# Side-chain swaps in a minibinder against a GFA family protein

The starting design was a 65-residue minibinder that laid two helices across the strands and loops of a GFA family protein from Alphaproteobacteria. All structures and outcomes here were predicted by a model, and none was checked by experiment.

Target: MSMVSGGCLCGRIRYTATAAPAFTGICHCRDCQRATGSAFGTVVAFPREAVTILGDLRHYQGAGDSGRSITRGFCPNCGSSLTVEVTTTPELLLLAAGTLDDPAVVHPTAEIFCDSAQPWVQLRGERRRFPRQATRR

Starting binder: GVSFKIMKYALLFFLEQAEASTEEEAEEIIEYFVDEYKRINGDNPEEVKELRKELRQVAKEFLAQ

Predicted starting complex, target first:
């Protein structure tokens, strides 16, 4: 059975995922930039039921009120961003690729919100690119 | 492998994030997820045909809202 594992910087939160991900993507939206403190976020989307999380994962629910709410899980001790989930797709749990124990196995196949990408970012490789900007209104 | 149910939720996630508004935009996203399904589960023509049908139905309902 294929399994990946990961956790936060301090080690208090650990997870395993025992299924193949549905997708792996690079997200250029400003929320991902702010939430990670980086130029973009990289997420691996798993069936929620395939993910087991141990530790006191804390959640921040963003303002996505039109029937869509984004909840971000993080470690309250070290601040690592670990999870993303959206209320309209509850069967998915997105894991932050940088928190995997072996992030080199990650192979992103999509980039989303490319219109929000910082101009100083250039990424190698070919991916399906989707321009749509986050709803900034 | 990955199930049809999960791929349908993944498609809905992308449709919402992209604020897809045309059949052309939705079809582009559908083909991405068909490609992801093939990469994970292998290229089974009957399964792929059925997956496209189900993904198109999800997109149709999304665009009708």
């Amino acid at each position: 059975m294929s399994m990946v594992s990961g956790g936060c910087l301090c080690g208090r939160i650990r997870y395993t995922a025992t299924a193949a991900p549905a997708f792996t993507g690079i997200c250029h939206c400003r929320d991902c930039q702010r939430a990670t403190g980086s130029a973009f976020g990289t997420v691996v989307a798993f069936p929620r039921e395939a993910v087991t999380i141990l530790g006191d994962l804390r959640h921040y629910q963003g303002a996505g009120d039109s029937g869509r709410s984004i909840t971000r899980g993080f470690c309250p001790n070290c601040g690592s961003s670990l999870t993303v989930e959206v209320t309209t797709t509850p069967e998915l749990l997105l894991l932050a690729a940088g928190t995997l124990d072996d992030p080199a196995v990650v192979h992103p196949t999509a980039e989303i919100f490319c219109d929000s990408a910082q101009p100083w970012v250039q990424l190698r490789g070919e991916r399906r690119r989707f321009p749509r900007q986050a709803t900034r209104r | 492998g990955v199930s049809f149910k999960i791929m349908k939720y993944a498609l809905l996630f992308f449709l919402e994030q992209a604020e897809a508004s045309t059949e052309e935009e939705a079809e582009e996203i559908i083909e991405y997820f068909v490609d992801e399904y093939k990469r994970i589960n292998g290229d089974n023509p009957e399964e792929v045909k059925e997956l496209r049908k189900e993904l198109r139905q999800v997109a149709k309902e999304f665009l009708a809202q």

On helix 1, Y9 lay against target residues T89 to L92, F13 touched target F23, V86 and L94, and F14 met target F23, A110, I112 and F130. From helix 2, Y32 and F33 also converged on target F23, while D35 formed a salt bridge with target R128.

## Trial 1: F33->Y

When F33->Y was made in the starting binder, predicted binding fell sharply. F33 had rested against target F23, and the tyrosine variant could not be placed reliably on the target. The added hydroxyl may have been hard to accommodate in a nonpolar spot. The starting design remained the running best.

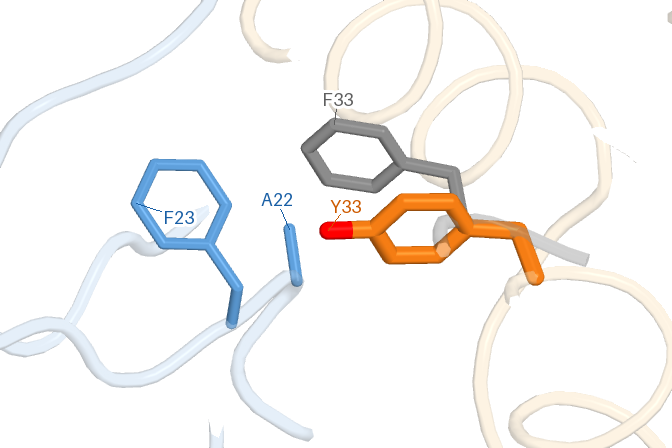
F33->Y near target A22 and F23, with the old side chain gray, the new one orange and target residues blue. In every panel, a dashed line is a polar contact in that particular model; the discussion ignores those that don't recur across predictions.

## Trial 2: F13->L

With F13->L, modelled binding improved over the running best. Leucine kept the contacts with target F23, V86 and L94 and added L92. A branched aliphatic chain apparently fitted this hydrophobic strand surface better than a flat ring. The swap was carried forward.

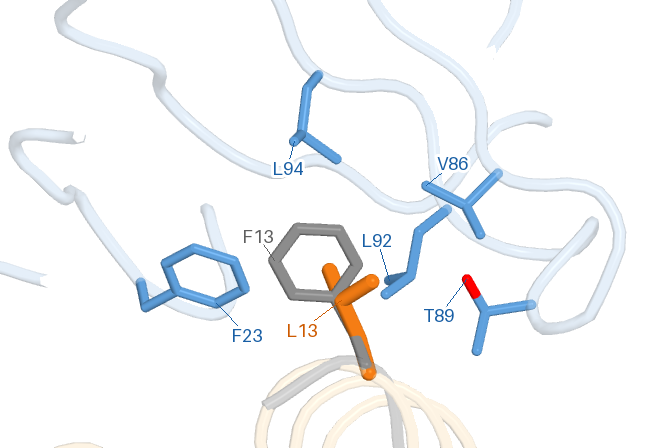
F13->L among target F23, V86, L92 and L94.

## Trial 3: I29->L

Computed against the running best, I29->L came out about level. Both isomers reached from helix 2 to target F130, suggesting that the position of the branch mattered little. Isoleucine stayed.

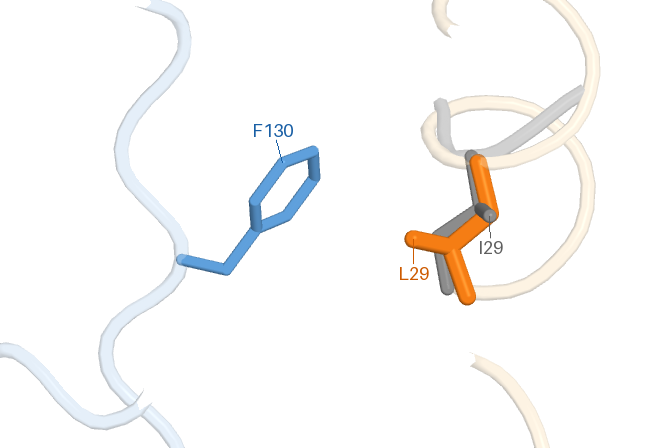
I29->L beside target F130.

## Trial 4: F14->Y

F14->Y was predicted to be strongly unfavorable for binding. Tyrosine still touched target F23 and I112 but lost A110 and F130. Further along helix 1, Y9 lost its hydrogen bond to target E91, while binder K5 gained a salt bridge there. The hydroxyl probably shifted the ring within its nonpolar seat, and the swap was dropped.

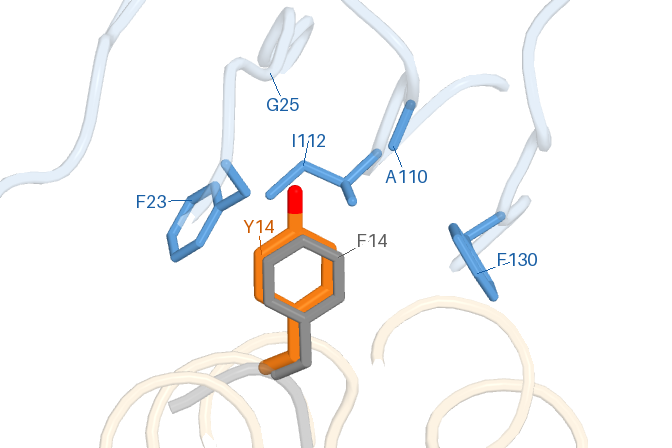
F14->Y among target F23, A110, I112 and F130.

## Trial 5: E19->Q

Per the model, E19->Q probably left recognition of the target intact. This binder loop residue only grazed target Q133 as glutamate, and R132 and Q133 as glutamine, so its charge seemed to contribute little. Glutamate was retained.

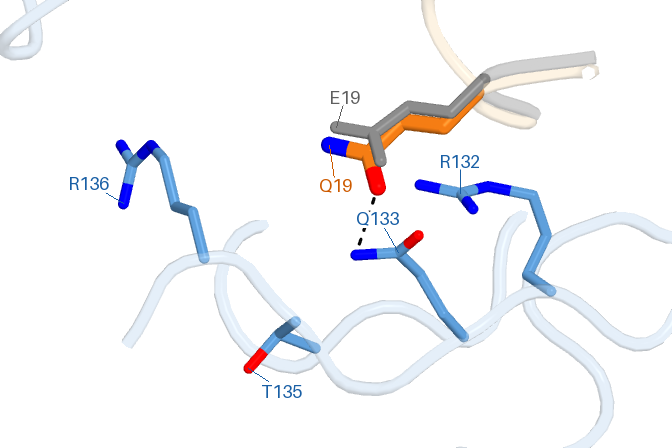
E19->Q near target R132 and Q133.

## Trial 6: E16->W

When E16->W was made, predicted binding stayed put. On helix 1, glutamate had leaned on target R68 and T88 and hydrogen-bonded to T88. Tryptophan touched both without the hydrogen bond, and its bulk found no new partner. It was not adopted.

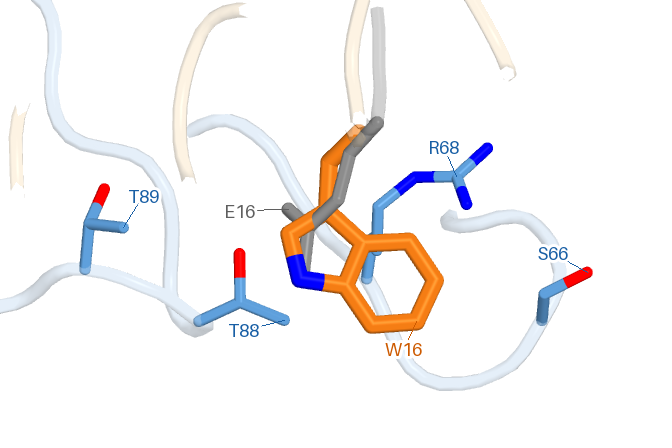
E16->W near target R68 and T88.

## Trial 7: Y9->N

With Y9->N, modelled binding held steady versus the running best. Asparagine still touched target T89, E91 and L92 but lacked the hydrogen bond to E91. Binder K5 gained a salt bridge to E91 and binder L13 reached T89, which may have compensated. The running best was unchanged.

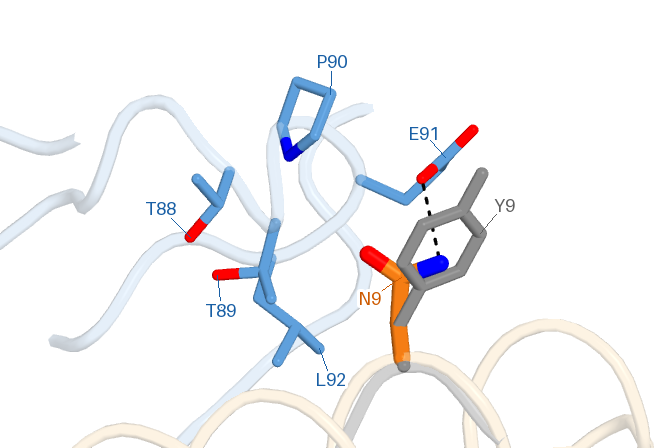
Y9->N beside target T89, E91 and L92.

## Trial 8: Y32->T

Computed against the running best, Y32->T was strongly negative for binding. Tyrosine had spanned target F23, T109, A110, R128 and F130, with a hydrogen bond to T109. Threonine reached only T109 and R128, and binder E36 also lost its hold on T109. New contacts, including a hydrogen bond from threonine to R128, apparently could not replace the ring's broad coverage. Tyrosine stayed.

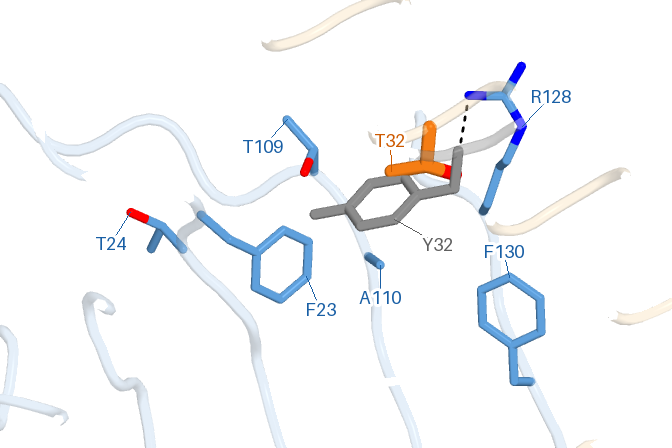
Y32->T among target F23, T109, A110, R128 and F130.

## Trial 9: Y9->A

Y9->A was favorable for predicted binding. Alanine remained against target E91 and L92, giving up T89 and the hydrogen bond to E91, while binder E25 picked up target Q133. These contacts did not readily explain the gain. Since asparagine had been neutral, perhaps it took a very small side chain to let helix 1 settle against this target loop. The swap joined F13->L in the running best.

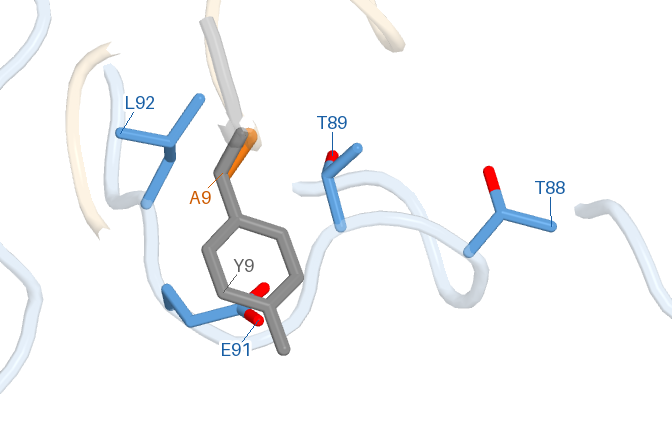
Y9->A beside target T89, E91 and L92.

## Trial 10: L13->M

According to the model, L13->M probably made little difference to target recognition. Methionine covered target F23, V86, L92 and L94, as leucine had, and added T89, while binder E25 lost target Q133. The patch seemed to accept either aliphatic chain. Leucine was kept.

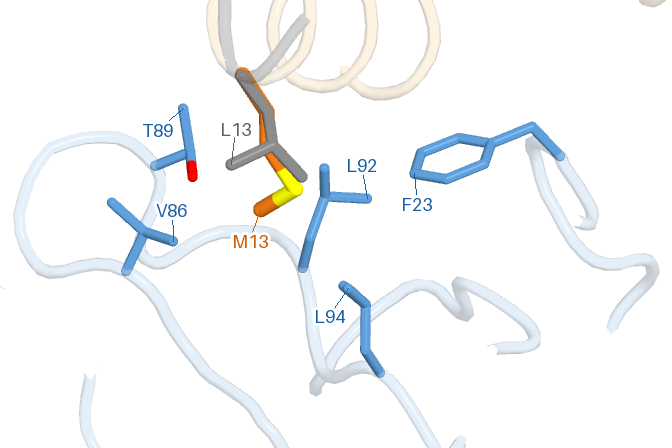
L13->M among target F23, V86, T89, L92 and L94.

## Trial 11: A18->L

When A18->L was made, predicted binding went up. At the end of helix 1, alanine had offered only a backbone hydrogen bond to target Q133. That bond disappeared, but leucine reached target I112 and F130, which binder F14 also touched. The longer chain likely extended the hydrophobic cluster and shielded more of it from water. It was carried forward with Y9->A and F13->L.

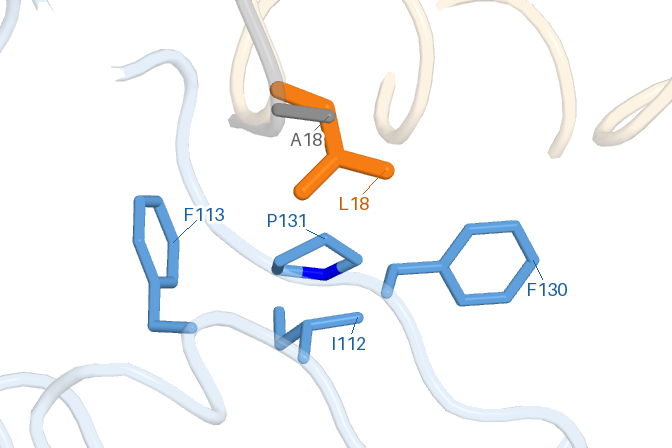
A18->L near target I112, F113 and F130.

## Trial 12: M7->E

With M7->E, modelled binding deteriorated versus the running best. Methionine on helix 1 had lain against target A22, whereas glutamate found no stable partner. Binder V2 and I40 lost A22 as well, suggesting that the charge disrupted a small nonpolar cluster. Methionine stayed.

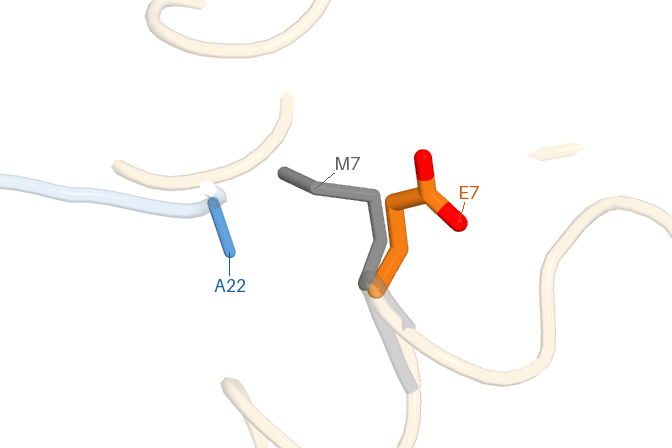
M7->E beside target A22.

## Trial 13: E28->W

Computed against the running best, E28->W was flat for binding. This helix 2 position kept its backbone hydrogen bond to target R128, and the indole added contact with R128 and F130. The contacts did not explain why the extra surface brought no gain, and the swap was set aside.

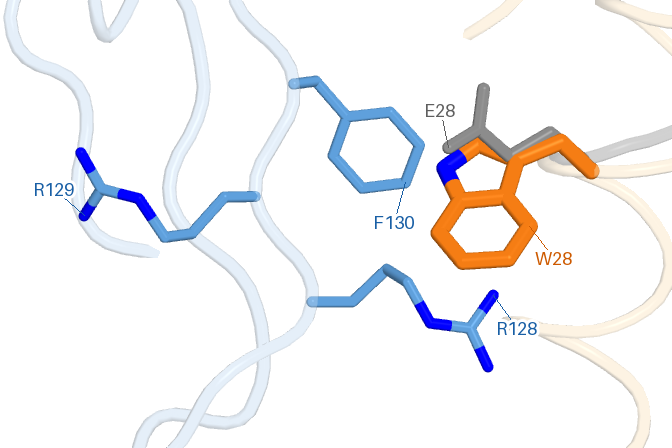
E28->W near target R128 and F130.

## Trial 14: E16->S

E16->S had no clear effect on predicted binding. Serine gave up glutamate's contacts with target R68 and T88, leaving a backbone hydrogen bond to R68, while binder L18 reached target F113. The bond to T88 again looked dispensable. Glutamate was retained.

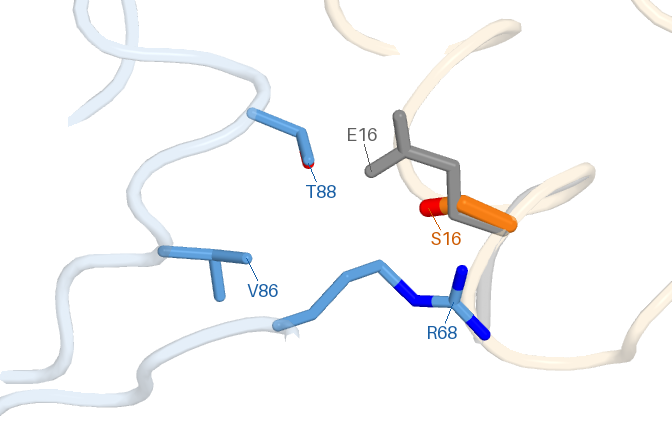
E16->S near target R68, V86 and T88.

## Trial 15: E16->W

Per the model, E16->W, now in a binder carrying A9 and L18, probably left target recognition as it was. Tryptophan again touched target R68 and T88 without the hydrogen bond, so the intervening swaps seemed not to have altered this site. It was not kept.

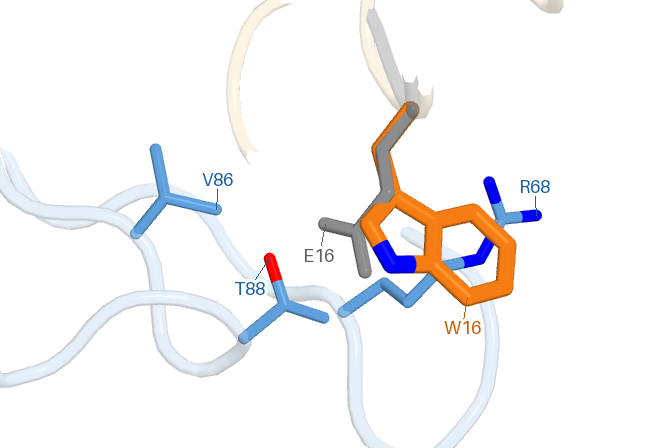
E16->W near target R68, V86 and T88.

## Trial 16: E16->D

When E16->D was made, predicted binding hardly moved. The shorter acid lost target T88 but formed a salt bridge with R68. Binder E25 also paired with target R132, and binder L18 touched target F113. Exposed salt bridges compete with water, which may be why these added little. The running best stood.

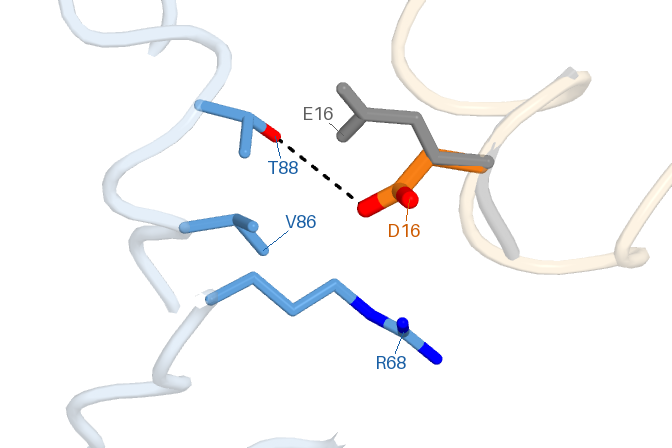
E16->D near target R68, V86 and T88.

## The design with Y9->A/F13->L/A18->L

The best design overall carried Y9->A/F13->L/A18->L. Its interface was modelled with confidence, and its predicted binding was far better than that of the start.

Final binder: GVSFKIMKAALLLFLEQLEASTEEEAEEIIEYFVDEYKRINGDNPEEVKELRKELRQVAKEFLAQ

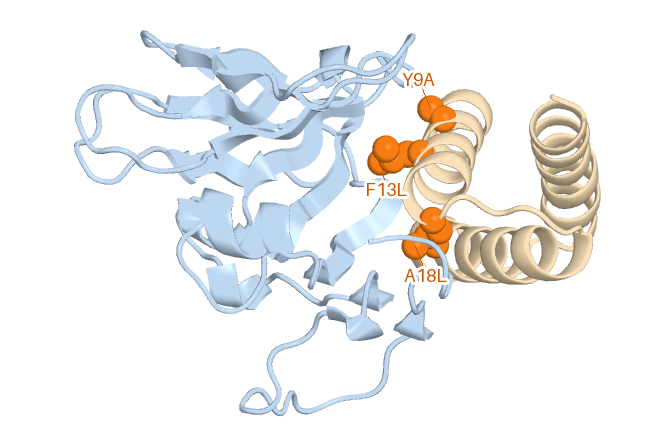
The final complex, with the target pale blue, the binder pale orange and the side chains from Y9->A/F13->L/A18->L as orange spheres.

## What this target wanted from a binder

The predictions favored nonpolar coverage of the target's strands, centered on F23. On the binder, that meant phenylalanine at 14 and 33, tyrosine at 32 with its hydrogen bond to target T109, and leucine or methionine at 13. Around this core, they favored leucine at 18 against target I112 and F130, methionine at 7 against target A22, and a small alanine at 9.

They disfavored an added hydroxyl at binder position 14 or 33, shortening 32 to threonine, and an acid at 7. Position 16 tolerated large, small and acidic side chains, and the swaps tried at 19, 28 and 29 changed little. Extra contacts alone did not reliably improve predicted binding.